# Mutating a minibinder against a Colwellia DUF1456 protein

The target is the DUF1456 domain-containing protein from Colwellia sp. 75C3.

Target sequence: MINNDILRRIRTIFDLTDEKIISTFALSQCEISTDQLANFFKEKDDSAYQAIEDVQFSSFLNGLITAKRGPSEGPARENEQELTNNMIFNKVKIALSLKAEEVISILELAELSLDKHELSALFRNVSNKHYKNCSDEVLSAFLKGLKIKSQ

Starting binder: MKKLEDLTADELLEVIRAYLEEWLGFDPDEVYTEEELEEAAENGEWVTMYFFREFYYEYAARQ

Predicted starting complex, target first:
Amino acid sequence: MINNDILRRIRTIFDLTDEKIISTFALSQCEISTDQLANFFKEKDDSAYQAIEDVQFSSFLNGLITAKRGPSEGPARENEQELTNNMIFNKVKIALSLKAEEVISILELAELSLDKHELSALFRNVSNKHYKNCSDEVLSAFLKGLKIKSQ
Amino acid sequence: MKKLEDLTADELLEVIRAYLEEWLGFDPDEVYTEEELEEAAENGEWVTMYFFREFYYEYAARQ
Repeated sequence: MINNDILRRIRTIFDLTDEKIISTFALSQCEISTDQLANFFKEKDDSAYQAIEDVQFSSFLNGLITAKRGPSEGPARENEQELTNNMIFNKVKIALSLKAEEVISILELAELSLDKHELSALFRNVSNKHYKNCSDEVLSAFLKGLKIKSQ
Repeated sequence: MKKLEDLTADELLEVIRAYLEEWLGFDPDEVYTEEELEEAAENGEWVTMYFFREFYYEYAARQ
């Protein structure tokens, strides 16, 4: 999935204003102008379309965690240079303080069934033999279920 | 508080159990065997993961 599309879905799920989105980026020392944000939401064939880099989107998701849970009591949150669907899924889950049972219920709202073992595999270290890549289908179902739950 | 990298395997196992239960919302004994949890602690599996590190400093501040 493309970072710009995920941000559009998050905007809808949380009913975020442009001002709130910009302030969320800023919580992770990522300065986004109103013009840049408008370009993030343009269609891909628009000459002004601007793709969100992984480090920028990491900054937004870390800012979302800070907005919902407060600043880190330990080392400052680092903005990752590369984002996987697993990391995006986990950052959104952490921001909302969701437990495994709640995540499973959200996925079921989008007609996707995972059990606790399958879900736990998404959160293992990438080097672990039981690690499983979060597919676009799984991430999309999570965002869809969150939208259904928010209504 | 002790740096996460300086924890013994036994100390790290305690943190792993708390992380799985409090942060991820799993019963560690339902999802993992004791041997799997001990191996993860000995290998430091979660130590490099951003989410585990954040949890640890919140957890340690409460101890």

Every structure and every verdict on binding here is computed, not measured.

## E54F

What happens when a glutamate in the binder's third helix becomes phenylalanine?

Result: Predicted affinity rises, and E54F becomes the baseline. The glutamate forms a salt bridge with target R77, whereas the phenylalanine rests against target P71 and S72. Binder Y50 also gains contact with target N62. An uncharged side chain seems to suit this spot better, even at the price of a salt bridge.

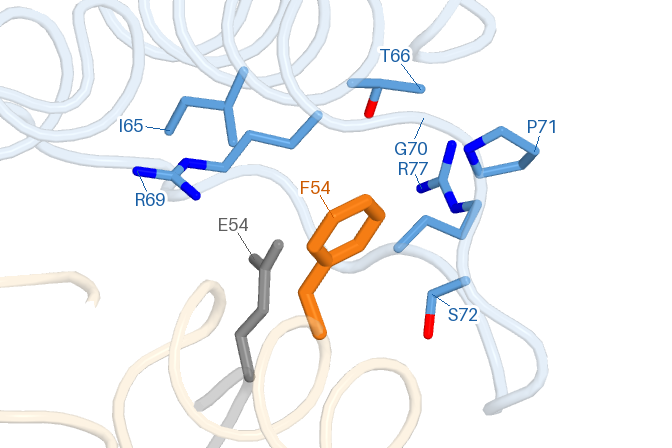
E54F with target residues including P71, S72 and R77, showing the old side chain in gray, the new one in orange and the target in blue. The close-ups each come from a single predicted structure, whose polar contacts are dashed; a bond that most other predictions lack is treated as absent in the text.

## Y57L

Can leucine stand in for a tyrosine further along that helix?

Result: The mutant underperforms in silico and is set aside. The tyrosine lies across target G74 and P75, but leucine reaches only P75, and binder Y50 loses its packing with target R77. A flat ring probably covers this glycine-proline stretch of loop better than a shorter, branched side chain.

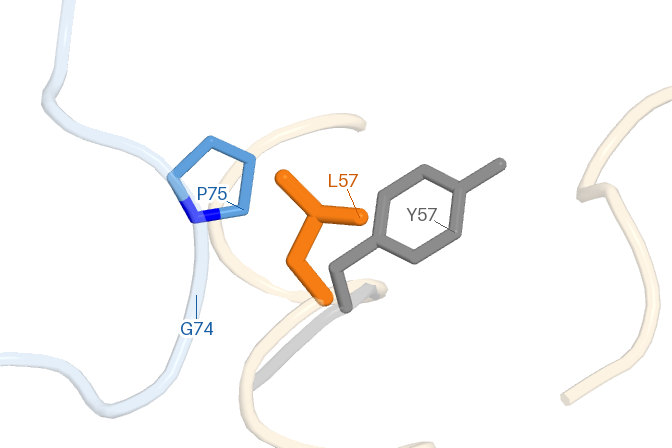
Y57L with target G74 and P75, the old binder overlaid on the new pose.

## V31K

How does lysine fare in place of a valine in the loop after the binder's first helix?

Result: Predicted affinity falls sharply, so the valine stays. It only grazes target K116, H117 and S120, yet the lysine mutant cannot be placed on the target with confidence. A long, positive side chain may crowd this surface or be repelled by target K116, though without a reliable pose that remains a guess.

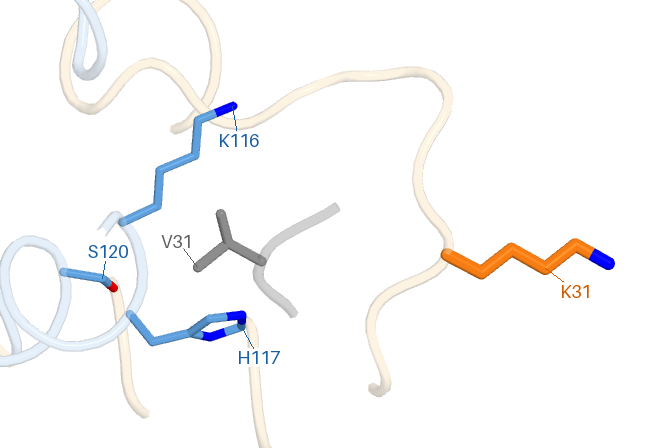
V31K with target K116, H117 and S120, the mutant overlaid on the earlier design's pose.

## E21R

What does a charge reversal in the binder's first helix do?

Result: E21R is predicted to be harmful and is dropped. The glutamate just brushes target K99, and the arginine finds no consistent partner. Direct contacts explain little here, although the mutation may turn a loose attraction to that lysine into repulsion.

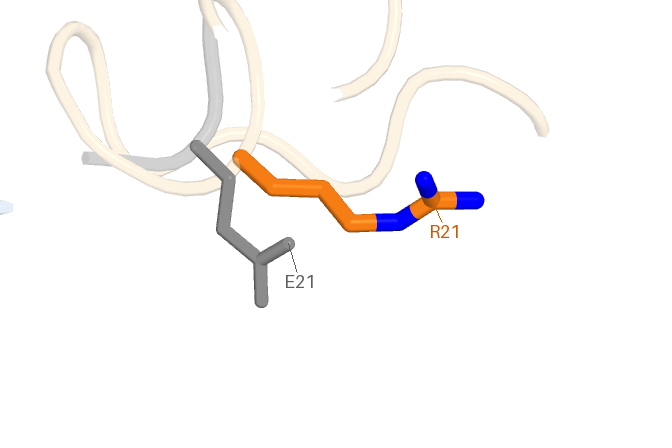
E21R, with no target residue near enough to be drawn.

## F51T

What if a phenylalanine in the binder's third helix shrinks to threonine?

Result: The mutant outperforms the baseline in silico by a wide margin and replaces it. The phenylalanine presses against target N90, K91 and I94, while threonine touches only I94.

Elsewhere, binder V31 settles against target K116 and S120 and makes a backbone hydrogen bond to target R124. Binder E45 gives up its salt bridge to R124 and its hydrogen bond to the backbone of target N125. One reading is that the ring is too bulky for this site, and the smaller side chain lets the binder seat more comfortably.

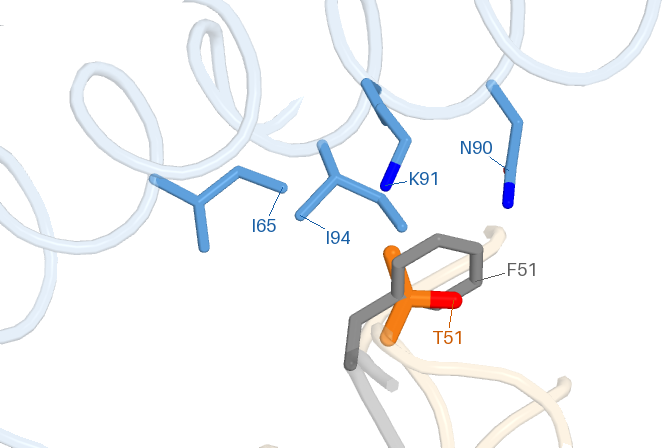
F51T with target I65, N90, K91 and I94.

## E36S

Does it matter if a glutamate in the binder's second helix becomes serine?

Result: The mutation is predicted to be harmless but no gain, so the baseline stands. The glutamate has a salt bridge to target R124 and a hydrogen bond to target H130, while serine makes just a hydrogen bond to R124. Binder E45 recovers its salt bridge to R124, and binder V31 loses its recent contacts. These exchanges appear to cancel out.

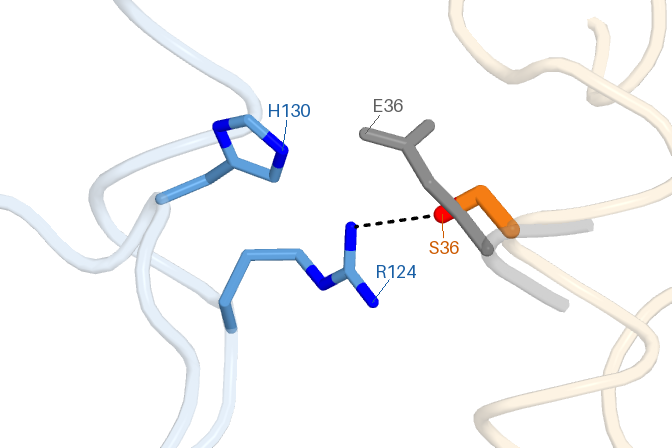
E36S with target R124 and H130.

## Y50R

How does arginine compare with a tyrosine in the binder's third helix?

Result: Y50R is predicted to be very harmful and is not kept. Both side chains sit against target N62, R77 and E80, and arginine even adds hydrogen bonds to the backbone of target R77 and E78.

However, binder F54 shifts from target T66 and R69 toward N62, and binder Y57 loses target E73. The new bonds may not make up for disturbed packing along the helix and a positive charge beside R77.

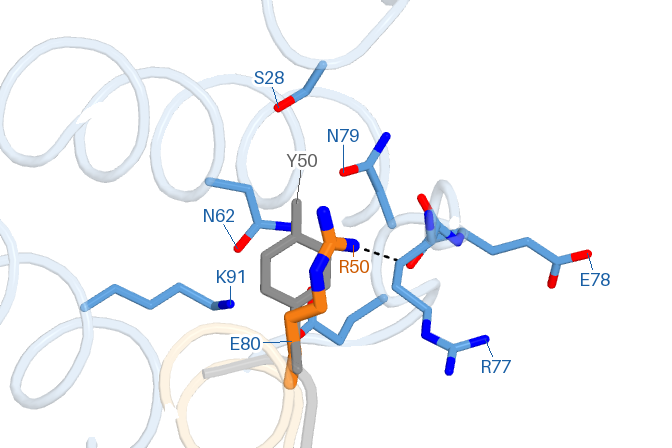
Y50R with target residues including N62, R77, E78 and E80.

## E36N

And what about asparagine at binder position 36?

Result: Predicted affinity holds steady, and the glutamate is retained. Asparagine trades the bonds to target R124 and H130 for only glancing contact. Binder W46 gains packing on R124, while binder V31 loses its backbone hydrogen bond there. Together with E36S, this suggests that the acid at position 36 is dispensable.

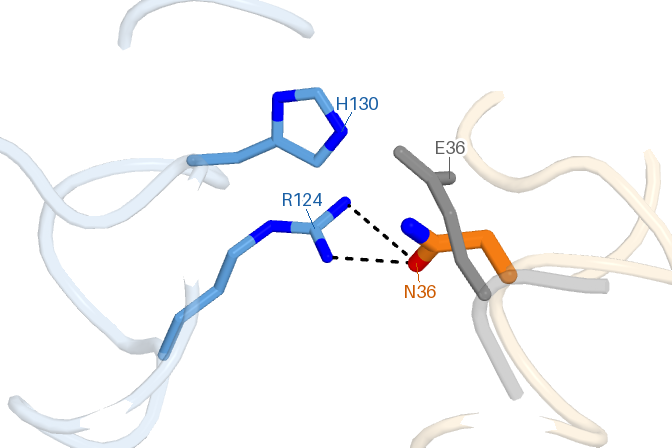
E36N with target R124 and H130.

## M49E

What comes of swapping methionine for glutamate just before the binder's third helix?

Result: M49E is predicted to be helpful and joins the baseline. The methionine merely skims target R77, N90, F123 and N125, whereas glutamate forms a hydrogen bond with N125. Nearby, binder E45 takes over the salt bridge to target R124 from binder E36.

A polar partner for N125 plausibly does more than a poorly buried methionine, and a negative charge may suit a region flanked by target arginines.

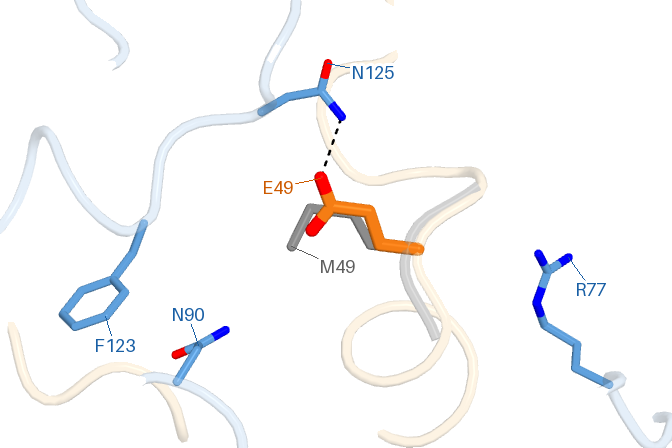
M49E with target R77, N90, F123 and N125.

## F26R

Can arginine replace a phenylalanine in the loop following the binder's first helix?

Result: The mutant underperforms badly in silico, so F26 remains. The ring nestles against target A100, L119, S120 and F123, a largely nonpolar patch where arginine makes no lasting contact.

The whole pose moves, with binder W23 leaving target I65, R69 and I94 for K93, K99 and A100. F26 therefore looks like a hydrophobic anchor that helps position its neighbors.

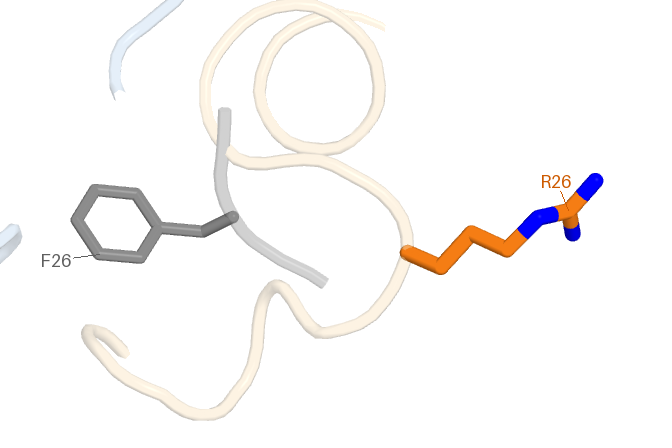
F26R, with the old binder overlaid on the new pose and no target residue near enough to be drawn.

## E30D

What is the effect of shortening a glutamate in the same loop to aspartate?

Result: Predicted affinity is essentially unchanged, and E30D is not adopted. Aspartate preserves the salt bridge to target K116, packs against that lysine, and avoids the glutamate's close approach to the like-charged target E101. Binder Y57, meanwhile, loses contact with target E73. Either acid seems to serve.

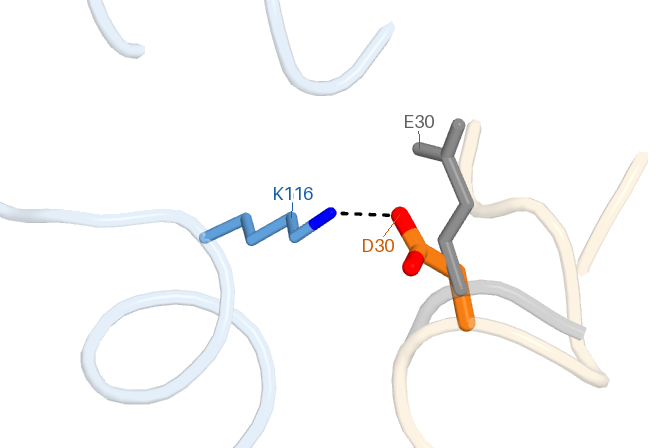
E30D with target K116.

## E45K

How does the binder respond when its loop residue E45 becomes lysine?

Result: The reversal is predicted to be harmless, with no benefit to carry forward. The glutamate has a salt bridge to target R124, plus packing and hydrogen bonds with target N125 and N128. Lysine offers only a hydrogen bond from its own backbone to N125.

Binder E36 and V31 renew their bonds to R124, which may compensate. A residue with many contacts can still prove replaceable.

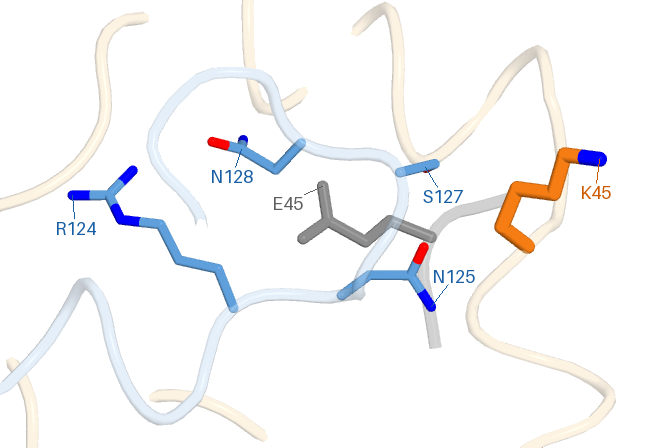
E45K with target R124, N125, S127 and N128.

## F54V

What happens with valine at binder position 54?

Result: The mutant performs on a par with the baseline in silico, and F54 stays. By now the ring lies against target I65, T66 and S72, while valine scarcely reaches S72. Since that packing can go at no clear cost, the earlier gain from E54F may owe more to removing the glutamate than to adding a ring.

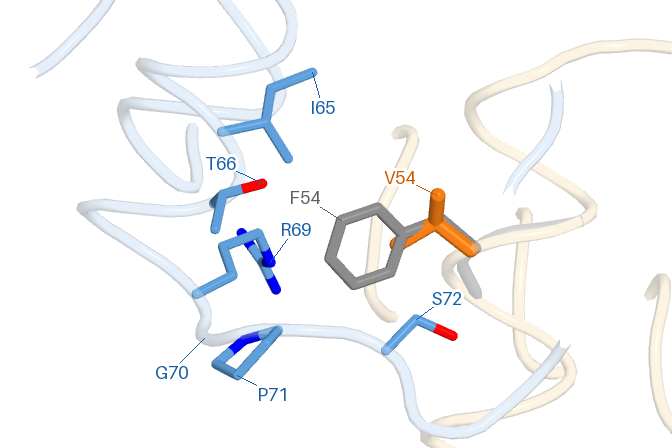
F54V with target residues including I65, T66 and S72.

## E45P

How does proline fare at binder position 45?

Result: Predicted affinity falls, and the baseline keeps its glutamate. Proline loses the bonds to target R124, N125 and N128, and only brushes target F123 and N125. Binder W46 also loses its hydrogen bond to the backbone of F123.

Lysine gives up those same bonds without penalty, so the backbone is the likelier cause. Proline restricts the loop's shape and lacks the amide hydrogen that other residues can donate.

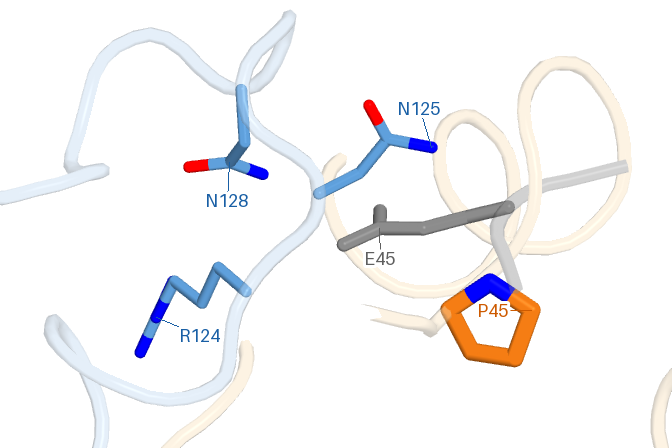
E45P with target R124, N125 and N128.

## T48W

What does tryptophan do in place of a threonine in that binder loop?

Result: T48W is predicted to be harmless but no improvement, and is left out. Neither side chain makes stable contact with the target, so the added bulk apparently goes unused. The salt bridge to target R124 passes from binder E45 back to binder E36.

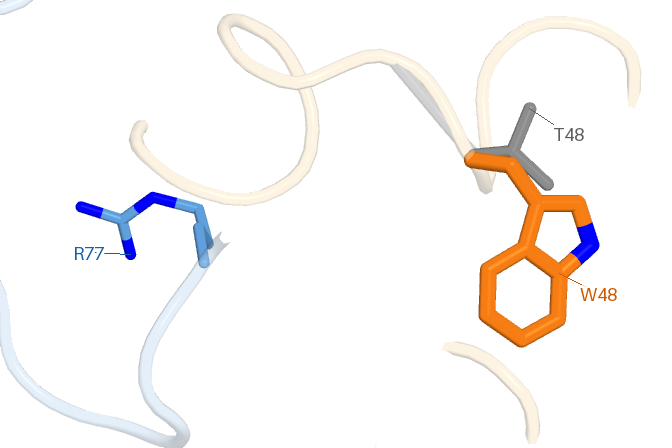
T48W with target R77.

## E58I

What if a glutamate late in the binder's third helix becomes isoleucine?

Result: Predicted affinity stays about level, and the baseline is unchanged. The glutamate only skirts target R69, G70, P71 and E73, while isoleucine leans on target S72. This small contact at the rim of the interface seems to add little.

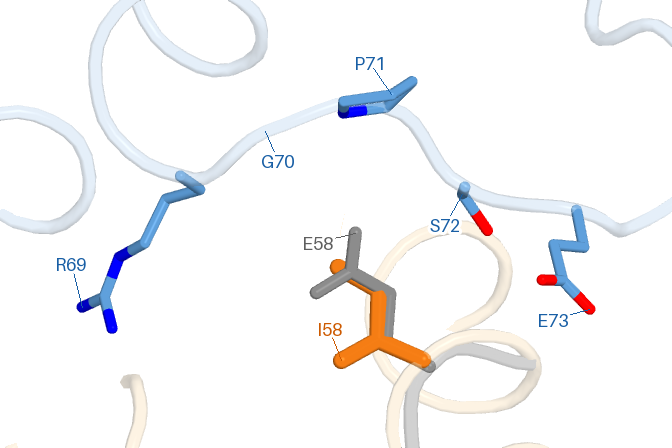
E58I with target R69, G70, P71, S72 and E73.

## The resulting design

The best design carries M49E+F51T+E54F. It far outperforms the starting binder in silico, and its interface is predicted with confidence.

Final binder: MKKLEDLTADELLEVIRAYLEEWLGFDPDEVYTEEELEEAAENGEWVTEYTFRFFYYEYAARQ

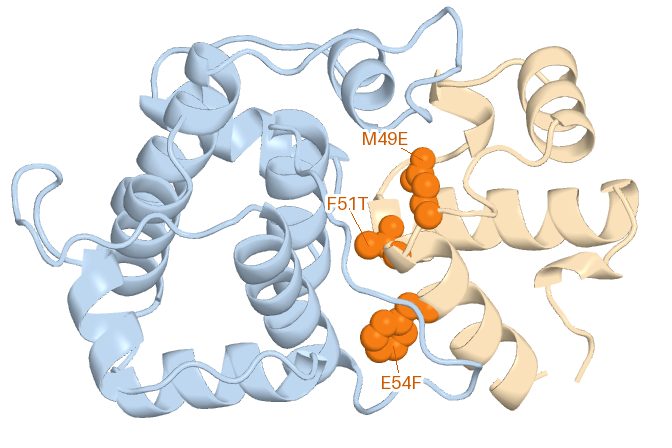
The whole final complex, with the target in pale blue, the binder in pale orange and the side chains changed by M49E+F51T+E54F as orange spheres.

## What this target wants from a binder

The predictions favor well-placed aromatic rings: binder F26 on the patch around target L119 and F123, binder Y50 against target N62, R77 and E80, and binder Y57 over target G74 and P75. Binder W23 and L24 also pack around target I94, though neither is tested by mutation.

At binder position 51, beside target I94, small threonine is strongly preferred to phenylalanine. Position 54 appears to want an uncharged side chain, with ring size unimportant. Position 49 favors glutamate, which hydrogen-bonds to target N125. Valine suits position 31, and either acid at position 30 pairs with target K116.

Binder positions 36, 48 and 58 tolerate the replacements tried, and position 45 accepts lysine but not proline. Otherwise, the predictions argue against adding positive charge to a binder facing this lysine- and arginine-rich surface, particularly at binder positions 21, 26, 31 and 50.